The target was a DUF4406 domain-containing protein. Its site comprised a helical face, neighboring strands and a loop near the C-terminus, and the binder was an antibody Fv, numbered sequentially along each chain. All structures and binding effects described here were computed, and none was measured.

Target sequence: MNRKPTIYVAGPMRGFENYNYPAFDRCSRVLRDQGWQVINPAELDRDAGKPTSTSYDFDPDNNYEDHEFMRNALKRDMVAICDDCTAIYMMSGWEKSKGANAELALARALGIKVFYEAPLPK

Starting antibody: VH: QVQLVQSGAEVKKPGSSVKVSCKASGGSISSFNISWVRQAPGQGLEWMGGINPIYGKINYAQKFQGRVTITADESTSTAYMELSSLRSEDTAVYYCARYNIVRNGLQFWGQGTLVTVSS VL: DIVMTQSPDSLAVSLGERATINCKSSQSLVSSDGQNIFLAWYQQKPGQPPKLLIYWASTRASGVPDRFSGSGSGTDFTLTISSLQAEDVAVYYCQQSYSSPYTFGQGTKVEIK

Predicted complex (target, then binder):
Amino acid sequence: MNRKPTIYVAGPMRGFENYNYPAFDRCSRVLRDQGWQVINPAELDRDAGKPTSTSYDFDPDNNYEDHEFMRNALKRDMVAICDDCTAIYMMSGWEKSKGANAELALARALGIKVFYEAPLPK
Amino acid sequence: QVQLVQSGAEVKKPGSSVKVSCKASGGSISSFNISWVRQAPGQGLEWMGGINPIYGKINYAQKFQGRVTITADESTSTAYMELSSLRSEDTAVYYCARYNIVRNGLQFWGQGTLVTVSS
Amino acid sequence: DIVMTQSPDSLAVSLGERATINCKSSQSLVSSDGQNIFLAWYQQKPGQPPKLLIYWASTRASGVPDRFSGSGSGTDFTLTISSLQAEDVAVYYCQQSYSSPYTFGQGTKVEIK
Repeated sequence: MNRKPTIYVAGPMRGFENYNYPAFDRCSRVLRDQGWQVINPAELDRDAGKPTSTSYDFDPDNNYEDHEFMRNALKRDMVAICDDCTAIYMMSGWEKSKGANAELALARALGIKVFYEAPLPK
Repeated sequence: QVQLVQSGAEVKKPGSSVKVSCKASGGSISSFNISWVRQAPGQGLEWMGGINPIYGKINYAQKFQGRVTITADESTSTAYMELSSLRSEDTAVYYCARYNIVRNGLQFWGQGTLVTVSS
Repeated sequence: DIVMTQSPDSLAVSLGERATINCKSSQSLVSSDGQNIFLAWYQQKPGQPPKLLIYWASTRASGVPDRFSGSGSGTDFTLTISSLQAEDVAVYYCQQSYSSPYTFGQGTKVEIK
């Protein structure tokens, strides 16, 4: 199957102001300016409806709506990686993100190219 | 194609300031990770600072902290580097360069701006 | 700050012979999963801005001839020109992009013997 060069943006969301969506959006803009088609999960979240919990109160282990949002978002994102992506971009901070690590493991299993953001300065 | 065009050469007196411009084509300057690198005559490359567009943070090398200011103007697609309290040791060619966040390297360079500091 | 140290400071190599430039960093430039190396090499010819040659320690940038190769990991890196050509006379710099400030090595001048 022929795929256009498409990069998925992976990184931490939970525990950041506004789910770190602004950083995902800026990263996506930079990648698009470099000629990539970009799958941005912040855009996908907005299209599907944002969580009702704030990013600091999001608790899928103890909140039923947060649990359902998380499962649906991960399913959606994994399907996009499988169907559409030729590469994945690991934003700084990905190491402590369960979702980003799952997406990275999927990307490795699919043999798609992995790129890394330089670590953020302290 | 990305191109970075810098302002022309300058001659400055010690204690004054210089502001070098770097005009970008081929995208929004606010999405460019622009670094400033200088090179004194006969010397090596020295990273001065840069803008990280993903987090909007400007980082400076410790050597220049307090004397250098890096800014950008999206309406003109131009980045700026201002170095204050000039000394003769600041005589150098000043480059702007765009960092490629995928390749992790400075892929596109301006032509350089010679700044001469003399009494 | 990560210190980048090149050796030698200069070298003279006969046309067609191998040139080898070493670069050491004061700390590892490898991503936490071991898969990416934040090390680049630049070529600077007289009167010109630097040009990106190698990124990720060993990947040639577009248009860079096969005679240029990069190797190494961790803290020790090497740029090799397998058969020196006249147009390869330049100063070569390594640079780390692991941690700001993104420091350069002091440079290695390559000349024809």

Each mutant was made from and compared with the baseline, the best design so far. Antibody residues are identified as heavy-chain or light-chain, and their contact partners belong to the target.

## Mutant 1

Heavy-chain S31M + light-chain Q35I replaced a serine that touched Arg29 and Val30 and hydrogen-bonded to Asp33, and a glutamine lying against Tyr116. Predicted binding was essentially unchanged, and the starting design remained the baseline. The methionine found no steady partner and the isoleucine only grazed Arg108. Gains elsewhere, including a hydrogen bond from the heavy-chain Ser30 backbone to Asp33, may have compensated.

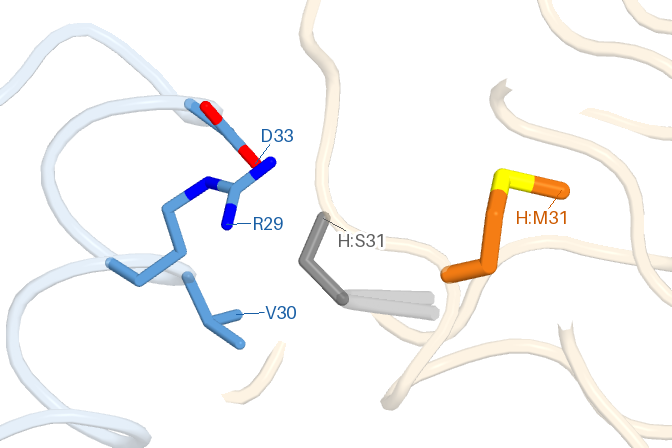
Heavy-chain S31M, with the old side chain gray, the new one orange, and target Arg29, Val30 and Asp33 blue. The close-ups each come from a single predicted structure, whose polar contacts are dashed; the discussion ignores those that don't recur across predictions.

## Mutant 2

Heavy-chain I54L + Y55N changed two adjacent residues. The isoleucine had rested on Ala23 and Cys27, its backbone hydrogen-bonded to Arg26, while the tyrosine touched Ala23 and Leu120. This mutant was predicted to bind far worse. It could not be placed reliably on the target, so no contacts explained the loss.

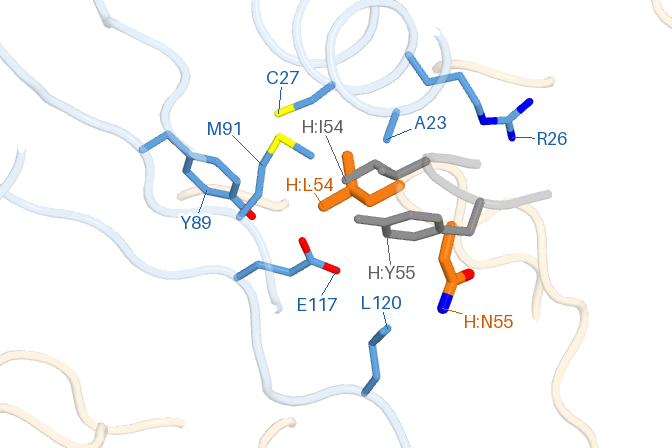
Heavy-chain I54L + Y55N with target Ala23, Arg26, Cys27 and Leu120.

## Mutant 3

Heavy-chain S31G + Y99L removed the serine beside Arg29, Val30 and Asp33, and a tyrosine that brushed Gln34 and Ala118. The modelled interaction held steady, and neither mutation was kept. Glycine lost the serine's contacts, but the leucine backbone hydrogen-bonded to Gln34 and heavy-chain Ile54 reached Tyr89, Met91 and Glu117, perhaps balancing the loss.

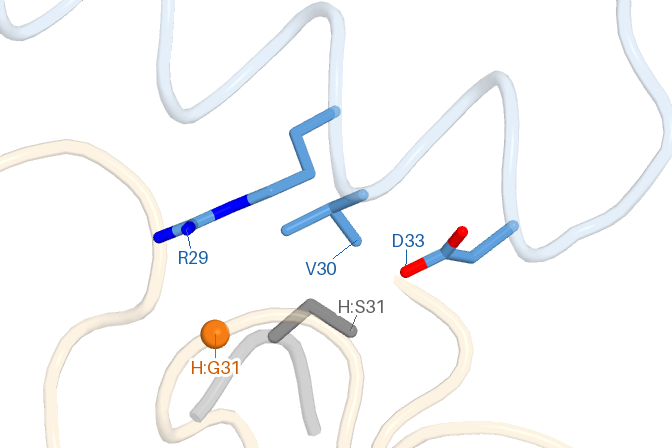
Heavy-chain S31G with target Arg29, Val30 and Asp33.

## Mutant 4

In heavy-chain Q107E + light-chain S31T + light-chain S100L, only light-chain Ser100 had previously had a steady partner, Pro121. The modelled interaction got much stronger, and this mutant became the baseline. The leucine lay against Pro119 and the threonine against Tyr116, while the glutamate made no lasting contact. Added nonpolar surface against these rings plausibly helped, although the individual contributions were not separated.

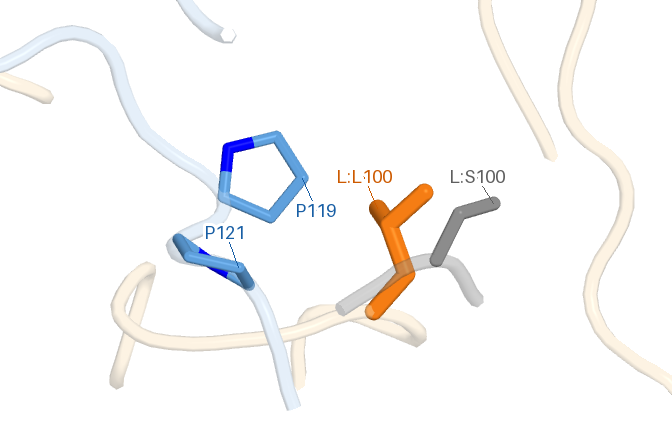
Light-chain S100L with target Pro119 and Pro121.

## Mutant 5

Heavy-chain K57T + light-chain Q35E replaced a lysine without steady contacts and a glutamine that now touched Val114 and hydrogen-bonded through its backbone to Lys113. The pair was predicted to improve binding and was carried forward. The glutamate kept those contacts and added Tyr116, whereas the threonine stayed unengaged. A negative charge may have suited the neighborhood of Lys113, though either mutation could have contributed.

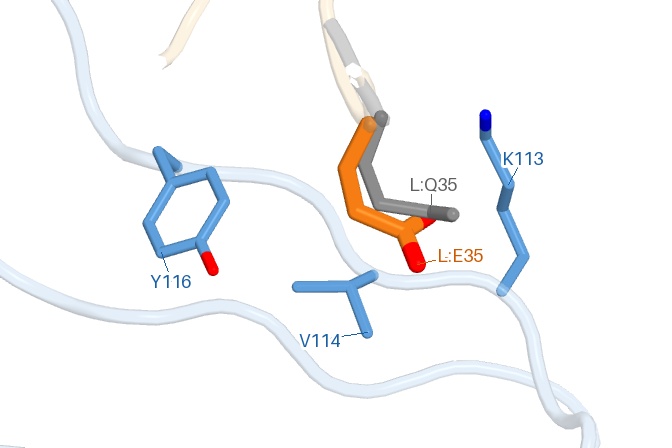
Light-chain Q35E with target Lys113, Val114 and Tyr116.

## Mutant 6

Heavy-chain Y55L + heavy-chain I101W + light-chain S97L altered three loops. The tyrosine had contacted Ala23, Met91 and Glu117, the isoleucine had nestled against Val30, Leu31 and Tyr89, and the serine had skimmed Ala118 and Pro119. The combination was predicted to impair binding severely, and no dependable bound arrangement emerged. Tryptophan may have been too large for the isoleucine's niche, but this remained conjecture.

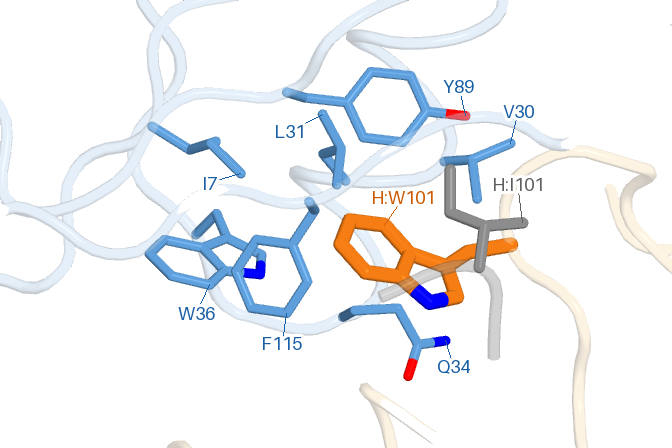
Heavy-chain I101W with target Val30, Leu31, Trp36 and Tyr89.

## Mutant 7

Heavy-chain L106Y + light-chain Y102P exchanged a leucine lacking steady contacts and a tyrosine at the fringe of Ala118 and Pro119. Predicted binding stayed level, and the baseline was retained. Neither new residue engaged the target, consistent with both positions being peripheral.

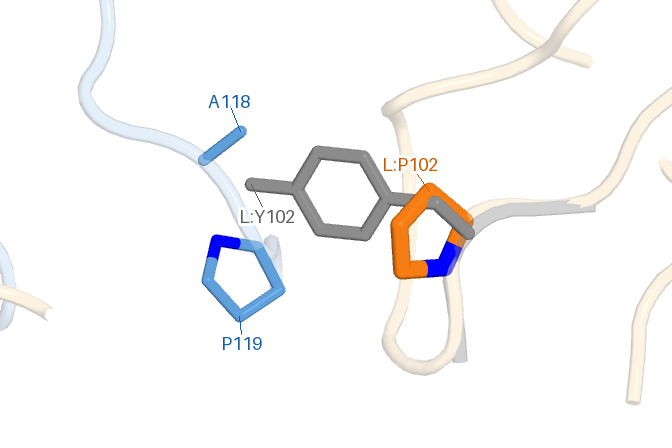
Light-chain Y102P with target Ala118 and Pro119.

## Mutant 8

Heavy-chain Y55R + N100Y replaced the tyrosine that covered Ala23 and Met91 and hydrogen-bonded to Glu117, along with an asparagine touching Gln34. The modelled interaction got much weaker. Arginine formed a salt bridge with Glu117 and touched Leu120 but left Ala23 and Met91, while the new tyrosine stayed on Gln34. Backbone hydrogen bonds from heavy-chain Pro53 to Arg26 and heavy-chain Tyr99 to Gln34 also disappeared, suggesting a disturbed fit that the charge pair could not offset.

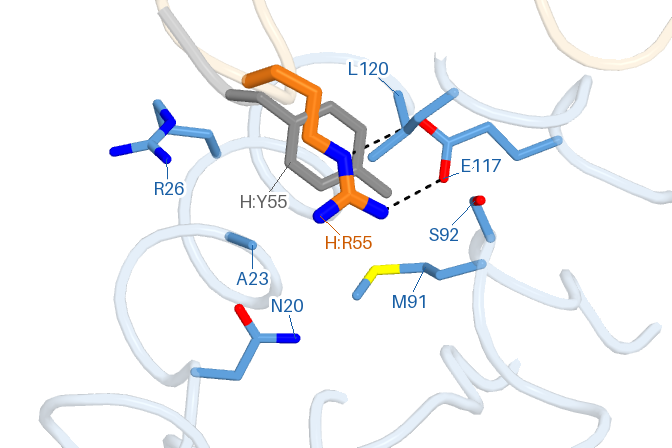
Heavy-chain Y55R with target Ala23, Met91, Glu117 and Leu120.

## Mutant 9

Heavy-chain I54M + Y55F put an unbranched side chain in place of the isoleucine on Ala23 and Cys27, and removed the hydroxyl from the tyrosine beside Ala23, Met91 and Glu117. Together they were predicted to diminish binding greatly. Both new residues touched Glu117 and methionine retained Cys27, but their packing against Ala23 and Met91 was gone, as was the hydrogen bond to Glu117. Hydrophobicity alone seemed insufficient here.

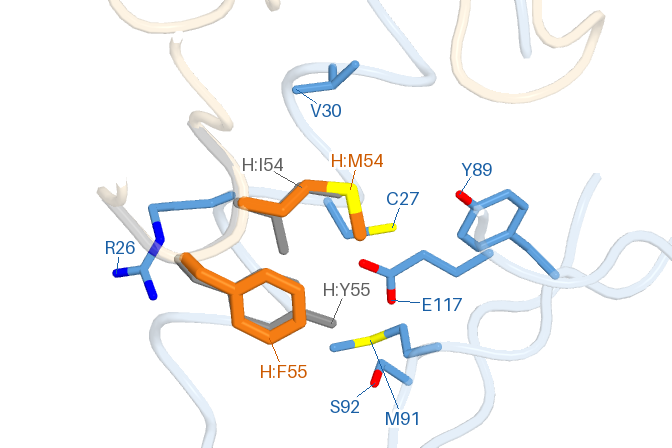
Heavy-chain I54M + Y55F with target Arg26, Cys27, Met91 and Glu117.

## Mutant 10

Heavy-chain S30V + light-chain Y98I changed a serine grazing Arg29 and a tyrosine that lay against Leu120, with a hydrogen bond between their backbones. The mutant was predicted to bind about equally well and was not adopted. Valine merely brushed Arg26, and isoleucine preserved the interactions with Leu120. Backbone pairing needs no particular side chain, which probably explained the tolerance.

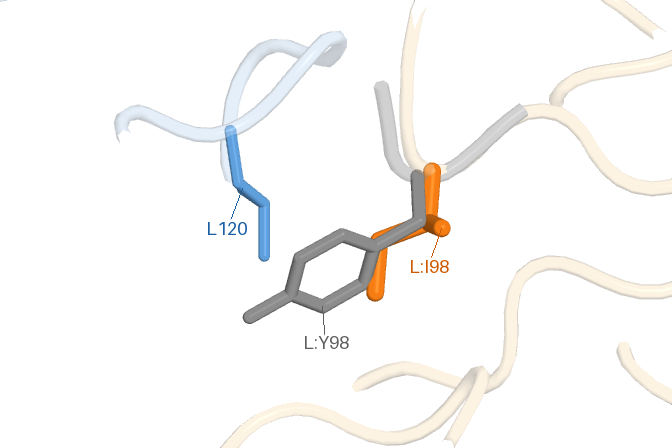
Light-chain Y98I with target Leu120.

## Mutant 11

Heavy-chain S31Y + R98T replaced the serine contacting Arg29, Val30 and Asp33, and an arginine in marginal contact with Asp33 and Gln34. No appreciable change in binding was predicted, so the baseline stood. The tyrosine spread over Arg26, Arg29 and Val30 without the serine's hydrogen bond, and the threonine had no steady partner. Heavy-chain Tyr55 also lost Glu117, so gains and losses may have cancelled.

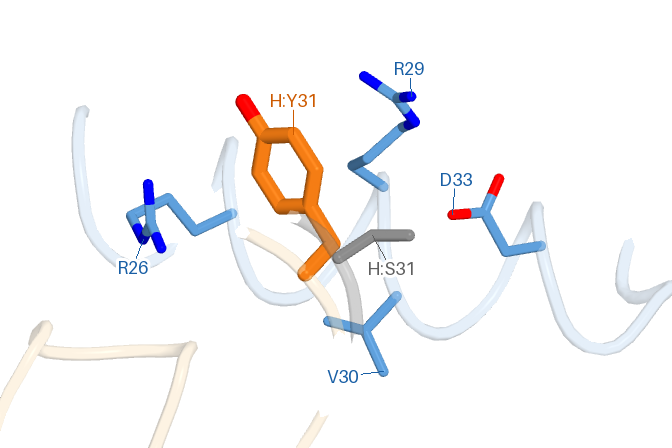
Heavy-chain S31Y with target Arg26, Arg29, Val30 and Asp33.

## Mutant 12

Heavy-chain Y55Q + light-chain Y102H removed one tyrosine from Ala23, Met91 and Glu117 and another from the edge of Ala118 and Pro119. The modelled interaction was about as strong as before, and neither mutation was retained. Glutamine only skimmed Arg26, Ser92 and Glu117, and histidine made no steady contact. The contacts did not explain this tolerance, which cautioned against blaming earlier losses solely on the removal of heavy-chain Tyr55.

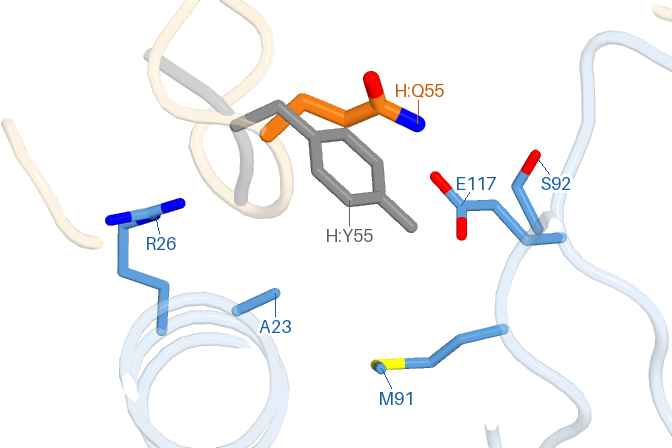
Heavy-chain Y55Q with target Ala23, Arg26, Met91, Ser92 and Glu117.

## Mutant 13

Heavy-chain I54Q + light-chain L100Y replaced the isoleucine on Ala23 and Cys27 and the leucine on Pro119. This mutant was predicted to bind worse. Glutamine touched Cys27 and Val30 and hydrogen-bonded to Glu117 but lost Ala23, while tyrosine covered Pro119 and Leu120. The cost of stripping water from an amide on a largely nonpolar patch may have outweighed the new contacts.

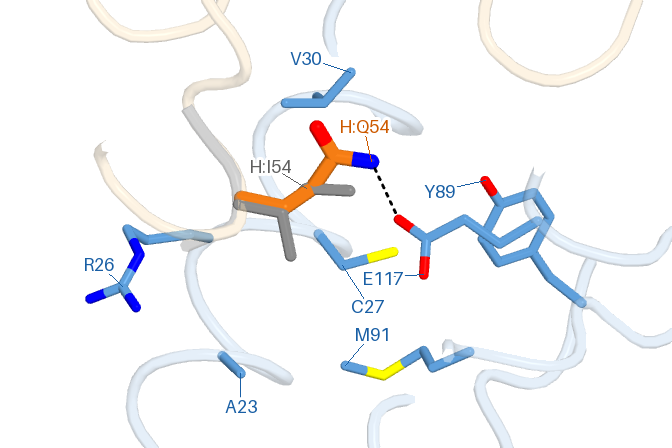
Heavy-chain I54Q with target Ala23, Cys27, Val30 and Glu117.

## Mutant 14

Light-chain E35Q + L100S restored two starting residues, replacing the glutamate on Lys113, Val114 and Tyr116 and the leucine on Pro119. The reversion was predicted to impair binding sharply. Glutamine only grazed Arg108, serine returned to Pro121, and light-chain Asn36 lost its hydrogen bond to the Val114 backbone. The glutamate and leucine thus appeared to help seat the light chain, though their shares were unresolved.

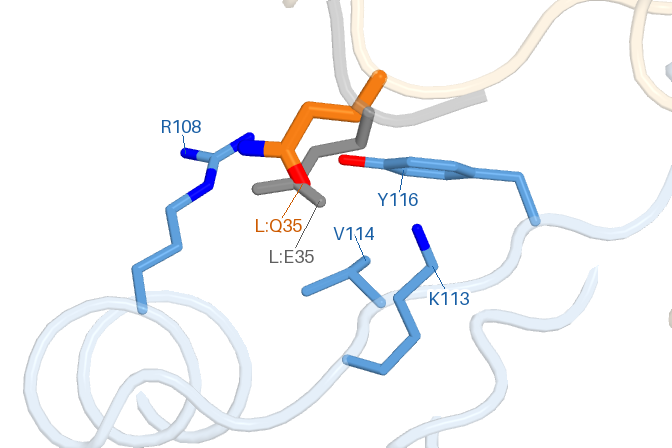
Light-chain E35Q with target Arg108, Lys113, Val114 and Tyr116.

## Mutant 15

Heavy-chain S31Y + Y99L changed the serine beside Arg29, Val30 and Asp33, and a tyrosine whose backbone hydrogen-bonded to Gln34. The pair was predicted to boost binding and entered the baseline. The new tyrosine lay against Arg26 and Arg29, while leucine scarcely reached Gln34. Heavy-chain Asn52 gained a hydrogen bond to Glu117, and heavy-chain Tyr55 traded Glu117 for Asn20 and Ser92. Aromatic rings pair well with arginine, but each mutation had appeared earlier in a neutral mutant, so the benefit probably depended on context.

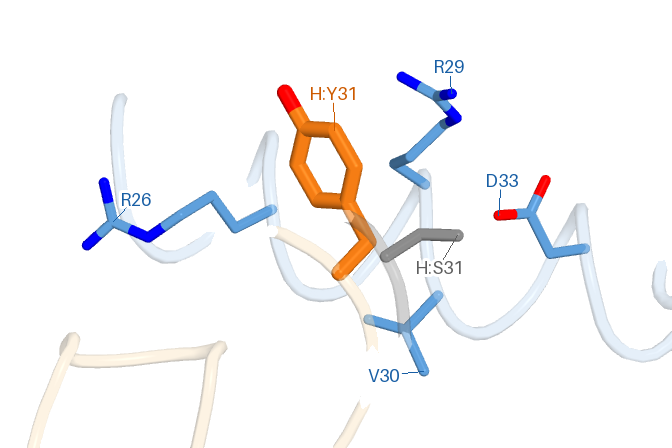
Heavy-chain S31Y with target Arg26, Arg29, Val30 and Asp33.

## Mutant 16

Heavy-chain Y31L + I101V removed the ring from Arg26 and Arg29 and shortened the isoleucine on Val30, Leu31 and Tyr89. The modelled interaction got weaker, and the baseline was kept. Leucine touched Arg29, Val30 and Asp33, while valine retained Val30 and the backbone hydrogen bonds but no longer packed against Leu31 or Tyr89. An underfilled niche, the missing ring or both could have been responsible.

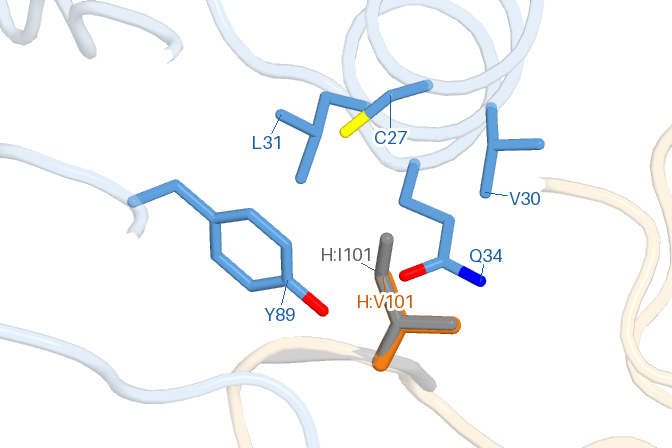
Heavy-chain I101V with target Val30, Leu31, Gln34 and Tyr89.

## What the predictions favored

The best design was mutant 15, predicted to bind far better than the starting antibody. It carried heavy-chain S31Y + K57T + Y99L + Q107E and light-chain S31T + Q35E + S100L.

Final antibody: VH: QVQLVQSGAEVKKPGSSVKVSCKASGGSISYFNISWVRQAPGQGLEWMGGINPIYGTINYAQKFQGRVTITADESTSTAYMELSSLRSEDTAVYYCARLNIVRNGLEFWGQGTLVTVSS VL: DIVMTQSPDSLAVSLGERATINCKSSQSLVTSDGENIFLAWYQQKPGQPPKLLIYWASTRASGVPDRFSGSGSGTDFTLTISSLQAEDVAVYYCQQSYSLPYTFGQGTKVEIK

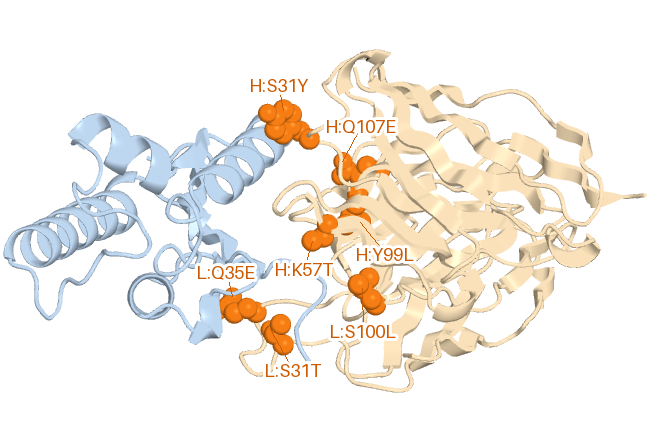
The final complex, with the target pale blue, the antibody pale orange, and side chains that differ from the start as orange spheres.

On the helical face and adjoining strands, the predictions favored closely fitted hydrophobic residues: heavy-chain Ile54 on Ala23 and Cys27, and heavy-chain Ile101 on Val30, Leu31 and Tyr89. Heavy-chain Val102, never varied, extended this patch to Trp36 and Phe115. Heavy-chain Tyr31, together with Leu99 of the same chain, was favored beside the target's arginines. Heavy-chain Tyr55 offered packing and hydrogen bonds, although a mutant with glutamine there was tolerated.

Along the target's C-terminal strand and loop, the favored combination was acidic light-chain Glu35, which formed a salt bridge with Lys113 in the final model, and aliphatic light-chain Leu100 on Pro119. Light-chain Asp33 paired with Arg108 and light-chain Thr31 touched Tyr116, while light-chain Asn36 and Tyr98 hydrogen-bonded to the target's backbone.

The predictions disfavored every mutant that replaced heavy-chain Ile54, heavy-chain Ile101 or light-chain Leu100, even with similar residues, though other mutations always accompanied those changes. They also argued against giving up fitted nonpolar packing for a new salt bridge or hydrogen bond.